The target was a helix-turn-helix domain-containing protein from Lactococcus lactis: MEYQPNDFLTTDEIAKYYGISKPTVYNRKNDMRLISRFQPAIKFGGRRIRFKELEEFFAYFGTPECRNELNRIKALNRSKK

The starting binder was an antibody Fv: VH: QVQLVQSGAEVKKPGSSVKVSCKASGYTFTSYGMHWVRQAPGQGLEWMGWINPLFGRTQYNEKFKGRVTITADKSTSTAYMELSSLRSEDTAVYYCARGKRHFDYWGQGTTVTVSS VL: DIQMTQSPSSLSASVGDRVTITCKASQNIKNGLAWYQQKPGKAPKSLISSATRLQSGVPSRFSGSGSGTDFTLTISSLQPEDFATYFCQQNKDDQFTFGQGTKVEIK

This is the structural model for those sequences.
């Protein structure tokens, strides 16, 4: 099943499309929320994600740059009171 | 261009195992899944399983669950399929194929012959 | 489990003929269907995804139609290079089931 750029996918649809578990989808969703250009694609209380940004995020997630960005953000969040 | 190059033909005895490799080039290896499909002589295509190399997650055809193991090595852009407890009915051409829900590029195939 | 049944299992046709191959799913798969072409001794080649989406580099004489349970691959004017075996595949669930194939032969 293929999706269009403006389609909004549920957790079940994402898990099936990428061949990953629902917990993995939840973890990637949390990572997307941390990155300002991806956060707006998460809609309806987190129940839906726009396909265009989902594809862009997974392509980015496989890069060292994404790992470094997430590590910096998570470290900053831990250092707050 | 996208290429999937598989390891060479194998002749195996019943009860043994075979491990076929599929080396990918011309694209970002972790951006696509890798599927394995086999075709017995004169027969149709049979899906065996796939791996998402970004996460190392696999899904298998229930028919082969317990006998098939699919792995990927991101450092060499290579996927592997291992089939254990071989029988004569496992004689087939084994293909790797790139994709998520749809298989857009295929390897050249690896002939595995299981004979006593 | 989703089963895929192709019809016919083989057919004979002449260059220029309109060829129609059908694929039936045992349950509703929406548009989760792909078509592949395989020539003897070669790996399959992708023709159509999402039931109707023609793949890059595939001639426009190929078309796909249908949704739900009944799907059709049509070759509007058969060419010499189209003599091959054609497979449908469902990708609605996690099992990626193929049809048994349809061999198109020259007559």
């Amino acid at each position: 099943m293929e999706y269009q750029p403006n389609d909004f996918l549920t957790t079940d649809e994402i898990a099936k499309y990428y061949g990953i578990s629902k917990p993995t989808v939840y973890n990637r969703k949390n990572d997307m929320r941390l990155i300002s250009r991806f956060q707006p694609a998460i809609k309806f209380g987190g129940r839906r994600i726009r396909f265009k940004e989902l594809e862009e995020f997974f392509a980015y997630f496989g890069t060292p740059e994404c790992r470094n960005e997430l590590n910096r953000i998570k470290a900053l969040n831990r250092s707050k009171k | 261009q996208v290429q999937l190059v598989q390891s060479g033909a194998e002749v195996k005895k019943p009860g043994s195992s075979v491990k076929v490799s599929c080396k990918a080039s011309g694209y970002t290896f972790t951006s696509y899944g890798m599927h394995w499909v086999r075709q017995a002589p004169g027969q149709g295509l049979e899906w065996m399983g796939w791996i998402n190399p970004l996460f190392g997650r696999t899904q298998y055809n229930e028919k082969f669950k317990g006998r098939v193991t699919i792995t990927a090595d991101k450092s060499t852009s290579t996927a592997y399929m291992e089939l254990s407890s071989l029988r004569s009915e496992d004689t087939a051409v084994y293909y790797c194929a790139r994709g998520k829900r749809h298989f857009d590029y295929w390897g050249q195939g690896t002939t595995v012959t299981v004979s006593s | 489990d989703i089963q895929m049944t192709q019809s016919p299992s083989s057919l004979s046709a002449s260059v220029g003929d309109r060829v129609t191959i059908t694929c039936k799913a045992s349950q509703n798969i929406k548009n989760g269907l792909a078509w592949y072409q395989q020539k003897p001794g070669k790996a399959p080649k992708s023709l159509i995804s999402s039931a109707t989406r023609l793949q890059s580099g595939v001639p426009s004489r190929f078309s796909g139609s249908g949704s739900g349970t009944d799907f059709t691959l049509t070759i509007s004017s058969l060419q010499p290079e189209d003599f091959a075996t054609y497979f449908c595949q469902q990708n609605k669930d996690d099992q990626f089931t193929f049809g048994q194939g349809t061999k198109v032969e020259i007559k």

The site ran from the target's N-terminal Met1 and Glu2, through helical Lys16, Tyr17 and Tyr18 and the loop at Gly19 and Ile20, to Thr24, Arg28, Phe58 and Phe61 in helices. The heavy chain covered most of it, while the light chain met the N-terminus. Numbering is sequential along each chain; antibody residues are labelled heavy or light, and all others are the target's. All structures and binding changes came from computer prediction, with no bench measurements.

## Round 1: heavy 100

Heavy Lys100→His, in CDR-H3, sent computed binding up. The lysine had packed against Tyr17 and Tyr18 and formed a salt bridge with the target's Glu55. Histidine gave up the bridge but kept both tyrosines, and heavy Leu54 gained contact with Phe58. A compact ring may suit this aromatic surface better than a flexible, charged chain. This became the running best.

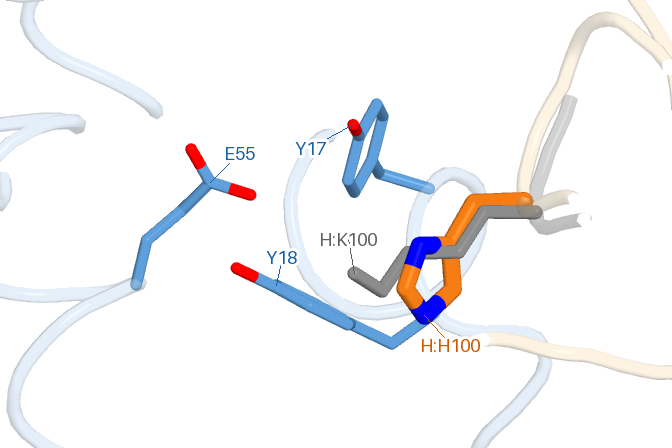
Heavy Lys100→His beside target Tyr17, Tyr18 and Glu55, with the old side chain gray, the new one orange and target residues blue. These views use one predicted model apiece and draw its polar contacts as dashes; only those that persist from model to model count as bonds in the text.

## Round 2: heavy 55 and 57

With heavy Phe55→Pro and Arg57→Phe, both in CDR-H2, the design ranked far lower. The phenylalanine had nestled among Ile20, Thr24, Arg28, Phe58 and Phe61, and the arginine had rested on Ile20. The variant could not be placed reliably on the target. Proline probably could not fill the ring's space, though either mutation may have contributed.

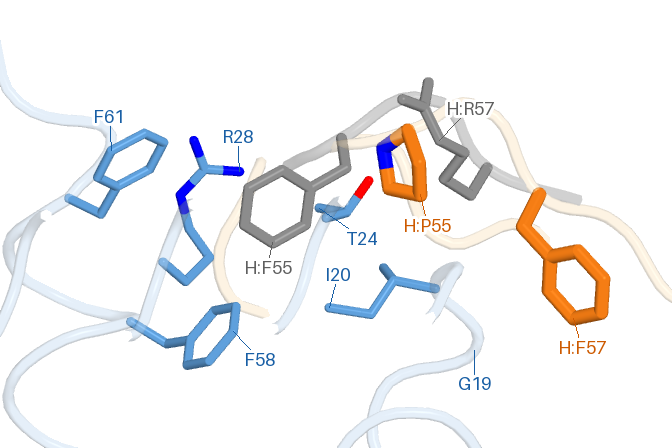
Heavy Phe55→Pro and Arg57→Phe near target Ile20, Thr24, Arg28, Phe58 and Phe61.

## Round 3: heavy 100

Heavy His100→Gly drove computed binding sharply down. Glycine had no side chain to lay against Tyr17 and Tyr18, and the predicted complex became uncertain. Lost packing and a floppier CDR-H3 were both plausible causes.

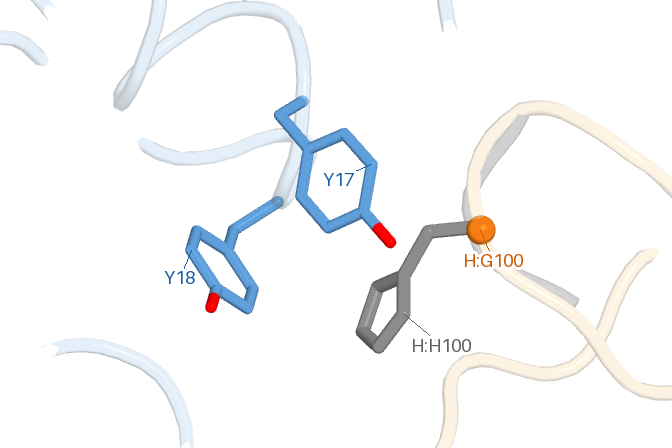
Heavy His100→Gly, overlaid on the earlier design's pose, beside target Tyr17 and Tyr18.

## Round 4: light 53

Light Arg53→Glu, in CDR-L2, left the ranking about level. Although this arginine had paired with Glu2 in the starting design, in the running best it only grazed Gln4, as did the glutamate. So peripheral a contact apparently tolerated a charge reversal. The mutation was not kept.

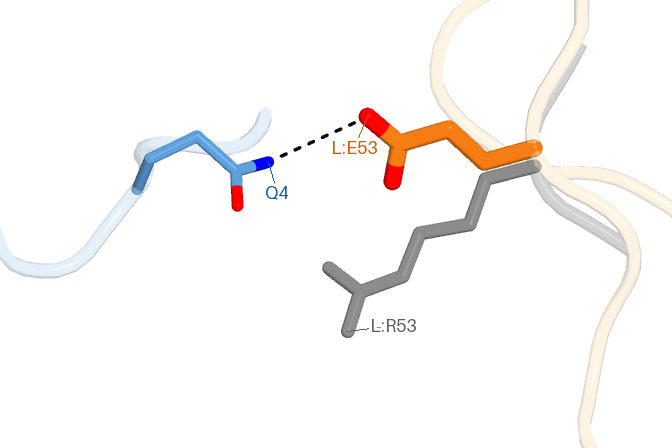
Light Arg53→Glu near target Gln4.

## Round 5: heavy 50 and light 94

Computed binding went down steeply with heavy Trp50→Leu and light Asp94→Glu. The tryptophan, in CDR-H2, had covered Tyr18 and Gly19, whereas the CDR-L3 aspartate had only brushed Lys16. No dependable binding arrangement emerged. A broad ring can lie close against a glycine's exposed backbone, so its loss was the likelier cause, though it was not tested alone.

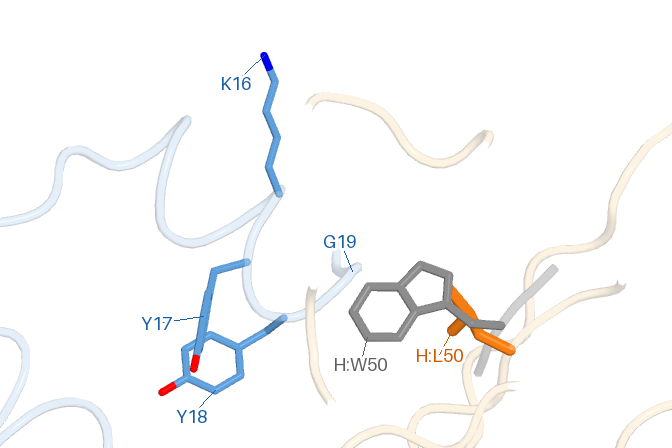
Heavy Trp50→Leu near target Lys16, Tyr17, Tyr18 and Gly19.

## Round 6: light 31

Light Asn31→Val, in CDR-L1, made little difference to computed binding. Valine packed against Met1, which asparagine had hardly reached, but light Lys30 lost its own contact with that methionine. Hydrogen bonds nearby were also traded, so the light chain seemed to rearrange its hold without improving it. The running best stood.

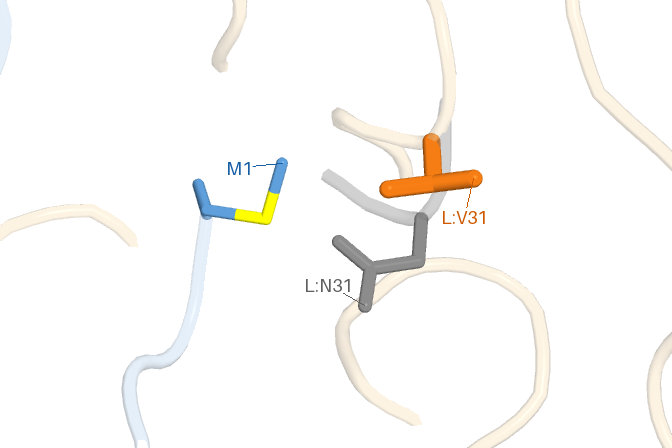
Light Asn31→Val beside target Met1.

## Round 7: heavy 101

Heavy Arg101→Tyr, in CDR-H3, ranked much lower. Arginine had lain against Met1 and Tyr17 and hydrogen-bonded to the Lys16 backbone. Tyrosine kept that packing and added a hydrogen bond to Glu2, but lost the bond to Lys16. Heavy Asn52 also slipped off Ile20, and heavy Leu54 off Phe61. Arginine's long reach to the backbone probably helped seat the heavy chain.

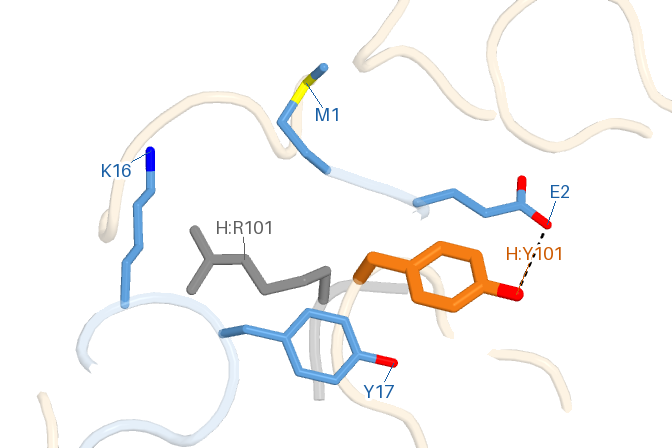
Heavy Arg101→Tyr among target Met1, Glu2, Lys16 and Tyr17.

## Round 8: heavy 31 and 56, light 92

Together, heavy Ser31→Thr, heavy Gly56→Leu and light Lys92→Tyr pushed computed binding up. In CDR-H1, threonine packed against Ala59, which serine had only skimmed. Heavy position 56 had no lasting target contact before or after. In CDR-L3, the lysine had been at the margins of Met1 and Lys16; the tyrosine made a backbone hydrogen bond to Lys16 and removed a positive charge near it. Extra packing or reduced repulsion may have helped, but no mutation could be credited alone. All three entered the running best.

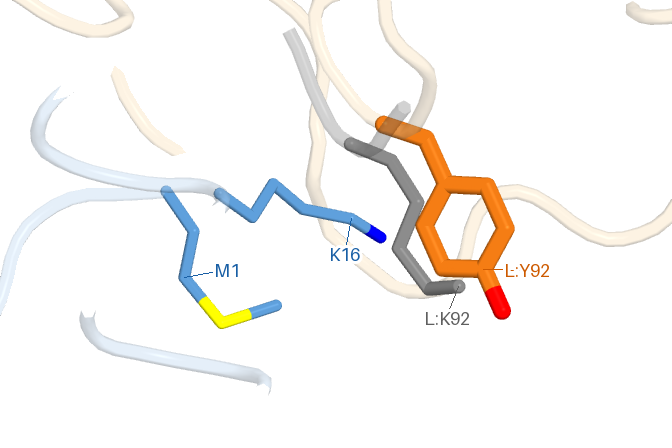
Light Lys92→Tyr near target Met1 and Lys16.

## Round 9: heavy 31 and 101, light 53

The design ranked far lower after heavy Thr31→Ser, heavy Arg101→Leu and light Arg53→Val. Serine loosened the Ala59 contact, and valine lost a salt bridge to Glu2 that light Arg53 had regained. Leucine kept only Tyr17, giving up Met1 and Lys16, including the backbone hydrogen bond. That echoed round 7, although the three effects could not be separated.

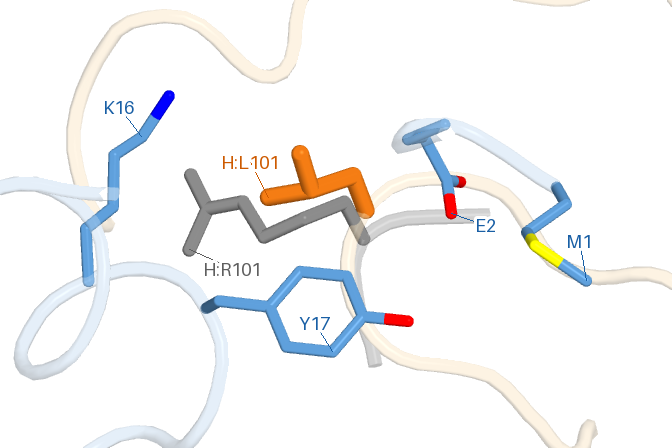
Heavy Arg101→Leu among target Met1, Glu2, Lys16 and Tyr17.

## Round 10: heavy 55 and 101, light 49

Heavy Phe55→Tyr, heavy Arg101→Lys and light Ser49→Asp took computed binding a long way down. The complex was too uncertain for new contacts to be read. Tyrosine added a hydroxyl at a largely hydrophobic patch, lysine shortened the side chain that had reached the Lys16 backbone, and aspartate put negative charge where a framework serine had hydrogen-bonded to Glu2. Any of these could have hurt.

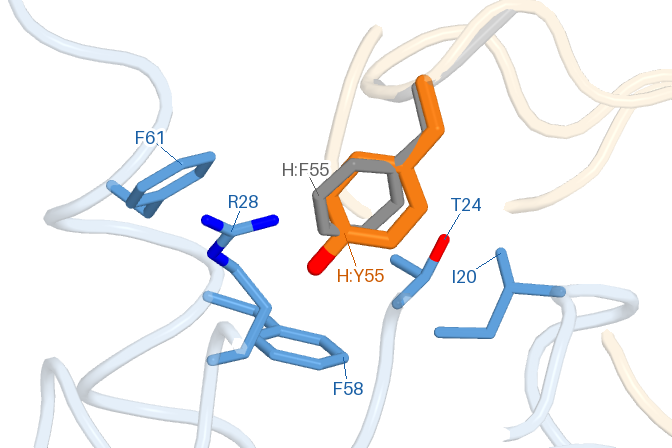
Heavy Phe55→Tyr, overlaid on the earlier design's pose, among target Ile20, Thr24, Arg28, Phe58 and Phe61.

## Round 11: heavy 52, 55 and 102

A much lower ranking followed heavy Asn52→Asp, Phe55→Tyr and His102→Asp. Again the variant had no trustworthy placement. Asn52, in CDR-H2, had touched Ile20 and hydrogen-bonded to the Tyr18 backbone, and aspartate cannot donate such a bond. The other aspartate replaced a CDR-H3 histidine at the edge of Glu2, risking repulsion. The tyrosine's share remained unclear.

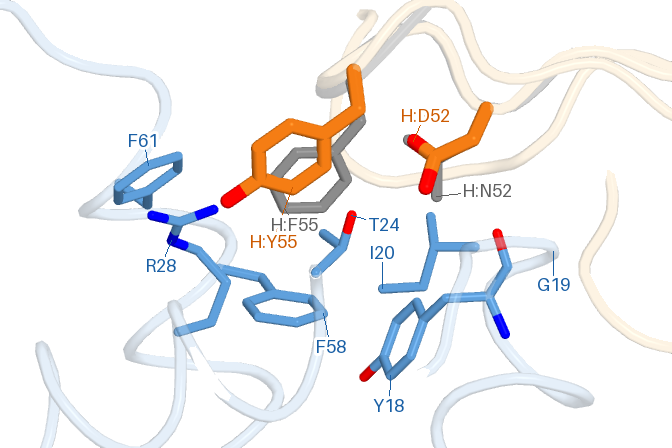
Heavy Phe55→Tyr and Asn52→Asp, overlaid on the earlier design's pose, near target Tyr18, Ile20, Arg28, Phe58 and Phe61.

## Round 12: heavy 55, light 53 and 91

Heavy Phe55→Tyr with light Arg53→Gln and Asn91→Thr brought computed binding down heavily. Tyrosine kept the phenylalanine's packing partners and hydrogen-bonded to Arg28, but heavy Leu54 lost Phe58. Glutamine exchanged the Glu2 salt bridge for a hydrogen bond to Gln4, and threonine, in CDR-L3, held the Met1 backbone through its own backbone. These modest shifts did not readily explain so large a drop.

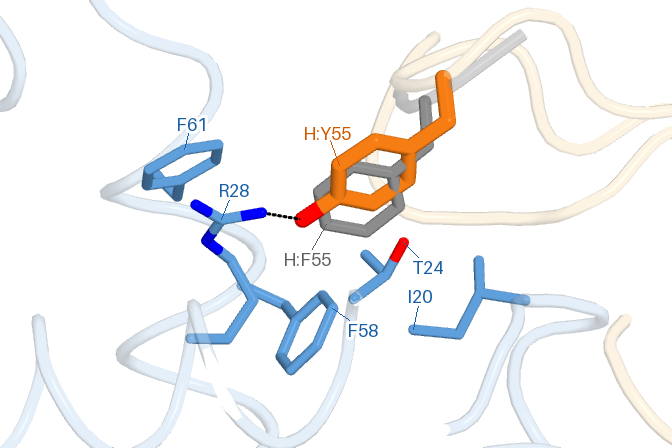
Heavy Phe55→Tyr among target Ile20, Thr24, Arg28, Phe58 and Phe61.

## Round 13: light 49

Light Ser49→Tyr ranked about even with the running best and was set aside. The serine's hydrogen bond and packing with Glu2 dwindled to a glancing contact, and the light Arg53 salt bridge disappeared. Heavy Arg101 and His102 picked up contacts with Glu2, perhaps compensating.

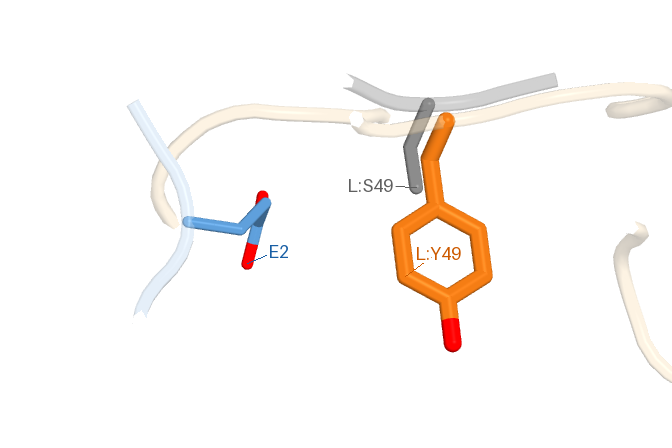
Light Ser49→Tyr beside target Glu2.

## Round 14: light 92

Computed binding held steady with light Tyr92→Ser. Both residues hydrogen-bonded to Lys16 through their backbone, which needs no particular side chain. The ring therefore seemed dispensable, and unlikely in itself to explain round 8. Tyrosine stayed in the running best.

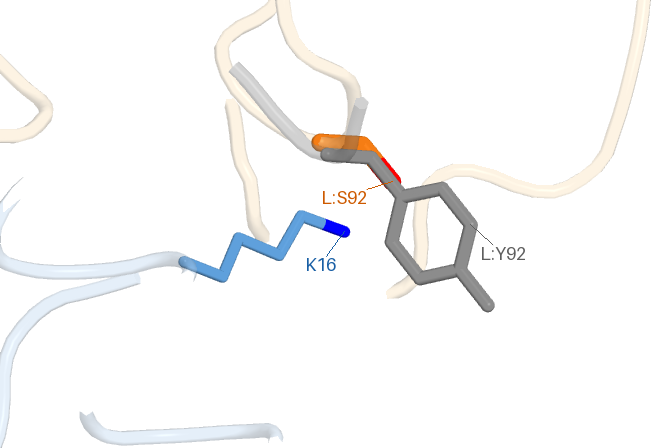
Light Tyr92→Ser beside target Lys16.

## Round 15: light 31, 50 and 92

Light Asn31→Asp, Ser50→Gly and Tyr92→Trp left computed binding essentially unchanged. Position 31 remained at the fringe of Met1. Glycine, in CDR-L2, lost serine's hydrogen bond to the Glu2 backbone, while tryptophan kept the bond to Lys16 and added packing against Met1. The effects were either small or offsetting, and none of the mutations was retained.

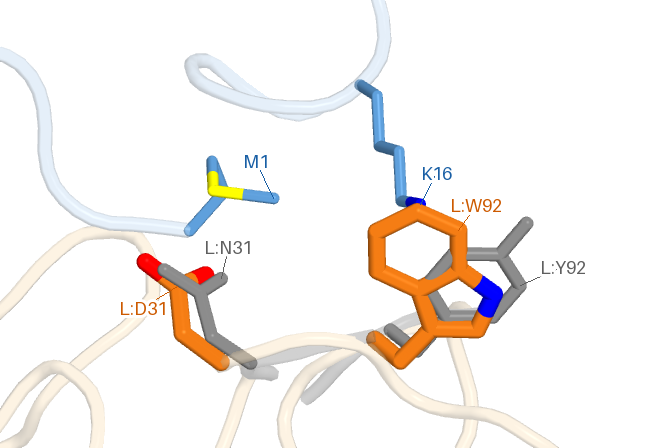
Light Tyr92→Trp and Asn31→Asp near target Met1 and Lys16.

## Round 16: heavy 55 and light 92

Heavy Phe55→Tyr paired with light Tyr92→Arg ranked far lower. The new tyrosine hydrogen-bonded to Arg28 but no longer packed against it, heavy Leu54 again lost Phe58, and the light Arg53 salt bridge broke. The new arginine kept the backbone bond to Lys16 and touched Met1. Since light 92 had tolerated varied side chains, suspicion fell on the hydroxyl at heavy 55, which may have crowded the patch. Restoring positive charge near Lys16 could also have contributed.

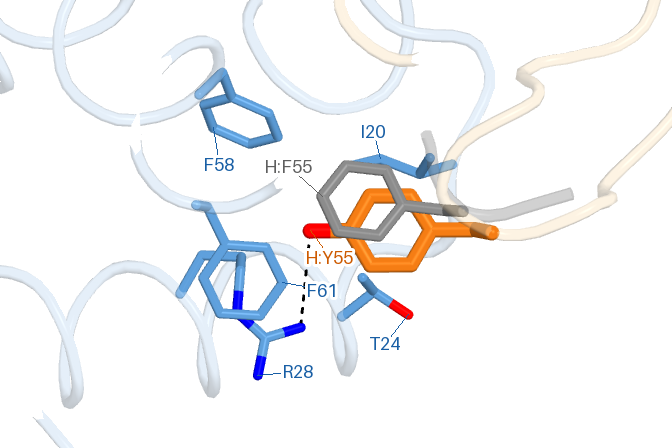
Heavy Phe55→Tyr amid target Ile20, Thr24, Arg28, Phe58 and Phe61.

## Round 17: heavy 50, 57 and 100

With heavy Trp50→Tyr, Arg57→Leu and His100→Ile, computed binding went down markedly. The smaller ring at 50 lost Tyr18 and scarcely reached Gly19. Leucine still met Ile20 and isoleucine still met Tyr17 and Tyr18, but heavy Arg101 no longer packed against Lys16. As in round 5, losing tryptophan was a plausible cause, though the branched isoleucine may also have fitted poorly.

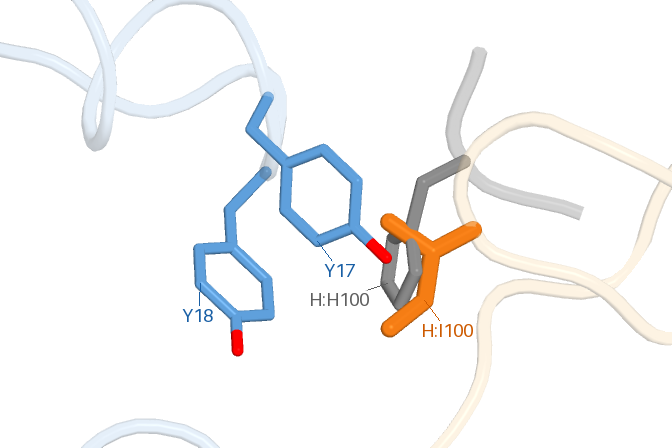
Heavy His100→Ile beside target Tyr17 and Tyr18.

## Round 18: heavy 57 and light 91

Heavy Arg57→Glu and light Asn91→Asp ranked higher. Glutamate kept arginine's packing against Ile20 and added hydrogen bonds to Thr24 and the Ser21 backbone. Aspartate preserved the hydrogen bond to the Met1 backbone, where its charge may suit the free N-terminus. Light Tyr92 gained Met1, while heavy Thr31 lost its packing against Ala59 and light Ser49 against Glu2. The new hydrogen bonds offered a likely explanation, but neither mutation was isolated. Both were carried forward.

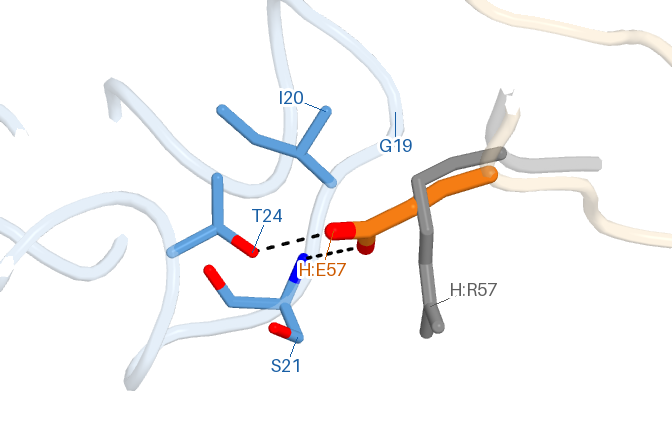
Heavy Arg57→Glu near target Gly19, Ile20, Ser21 and Thr24.

## What the predictions favored

The round 18 design was the best overall, ranking far higher than the start with a confidently predicted interface. It carried heavy Ser31→Thr, Gly56→Leu, Arg57→Glu and Lys100→His, plus light Asn91→Asp and Lys92→Tyr.

Final sequence: VH: QVQLVQSGAEVKKPGSSVKVSCKASGYTFTTYGMHWVRQAPGQGLEWMGWINPLFLETQYNEKFKGRVTITADKSTSTAYMELSSLRSEDTAVYYCARGHRHFDYWGQGTTVTVSS VL: DIQMTQSPSSLSASVGDRVTITCKASQNIKNGLAWYQQKPGKAPKSLISSATRLQSGVPSRFSGSGSGTDFTLTISSLQPEDFATYFCQQDYDDQFTFGQGTKVEIK

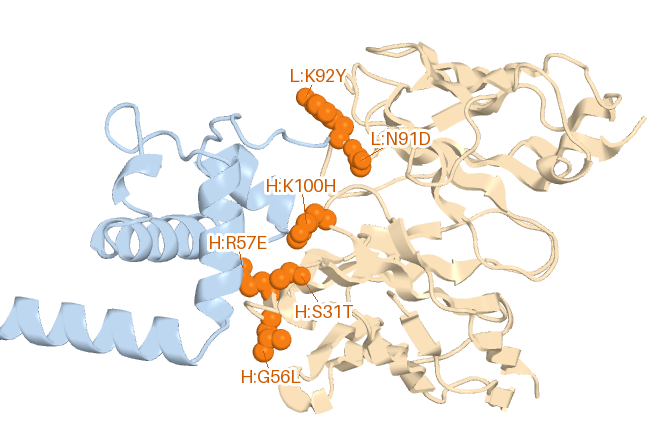
The whole final complex, with the target pale blue, the binder pale orange and side chains that differ from the start as orange spheres.

The predictions favored a heavy-chain core: tryptophan at 50 over Tyr18 and Gly19, phenylalanine at 55 in the patch between Ile20 and Phe61, and histidine at 100 against Tyr17 and Tyr18. Around these rings they favored polar groups that reached the target's backbone, with heavy Asn52 and Arg101 bonding to Tyr18 and Lys16, and heavy Glu57, introduced alongside light Asp91, bonding to Ser21. The light chain's contacts around Met1 and Glu2 were more forgiving.

The clearest things to avoid were glycine at heavy 100 and tyrosine at heavy 101. Every design that replaced heavy Trp50 or Phe55 also ranked far lower, even with tyrosine as the substitute, although those mutations always came with others.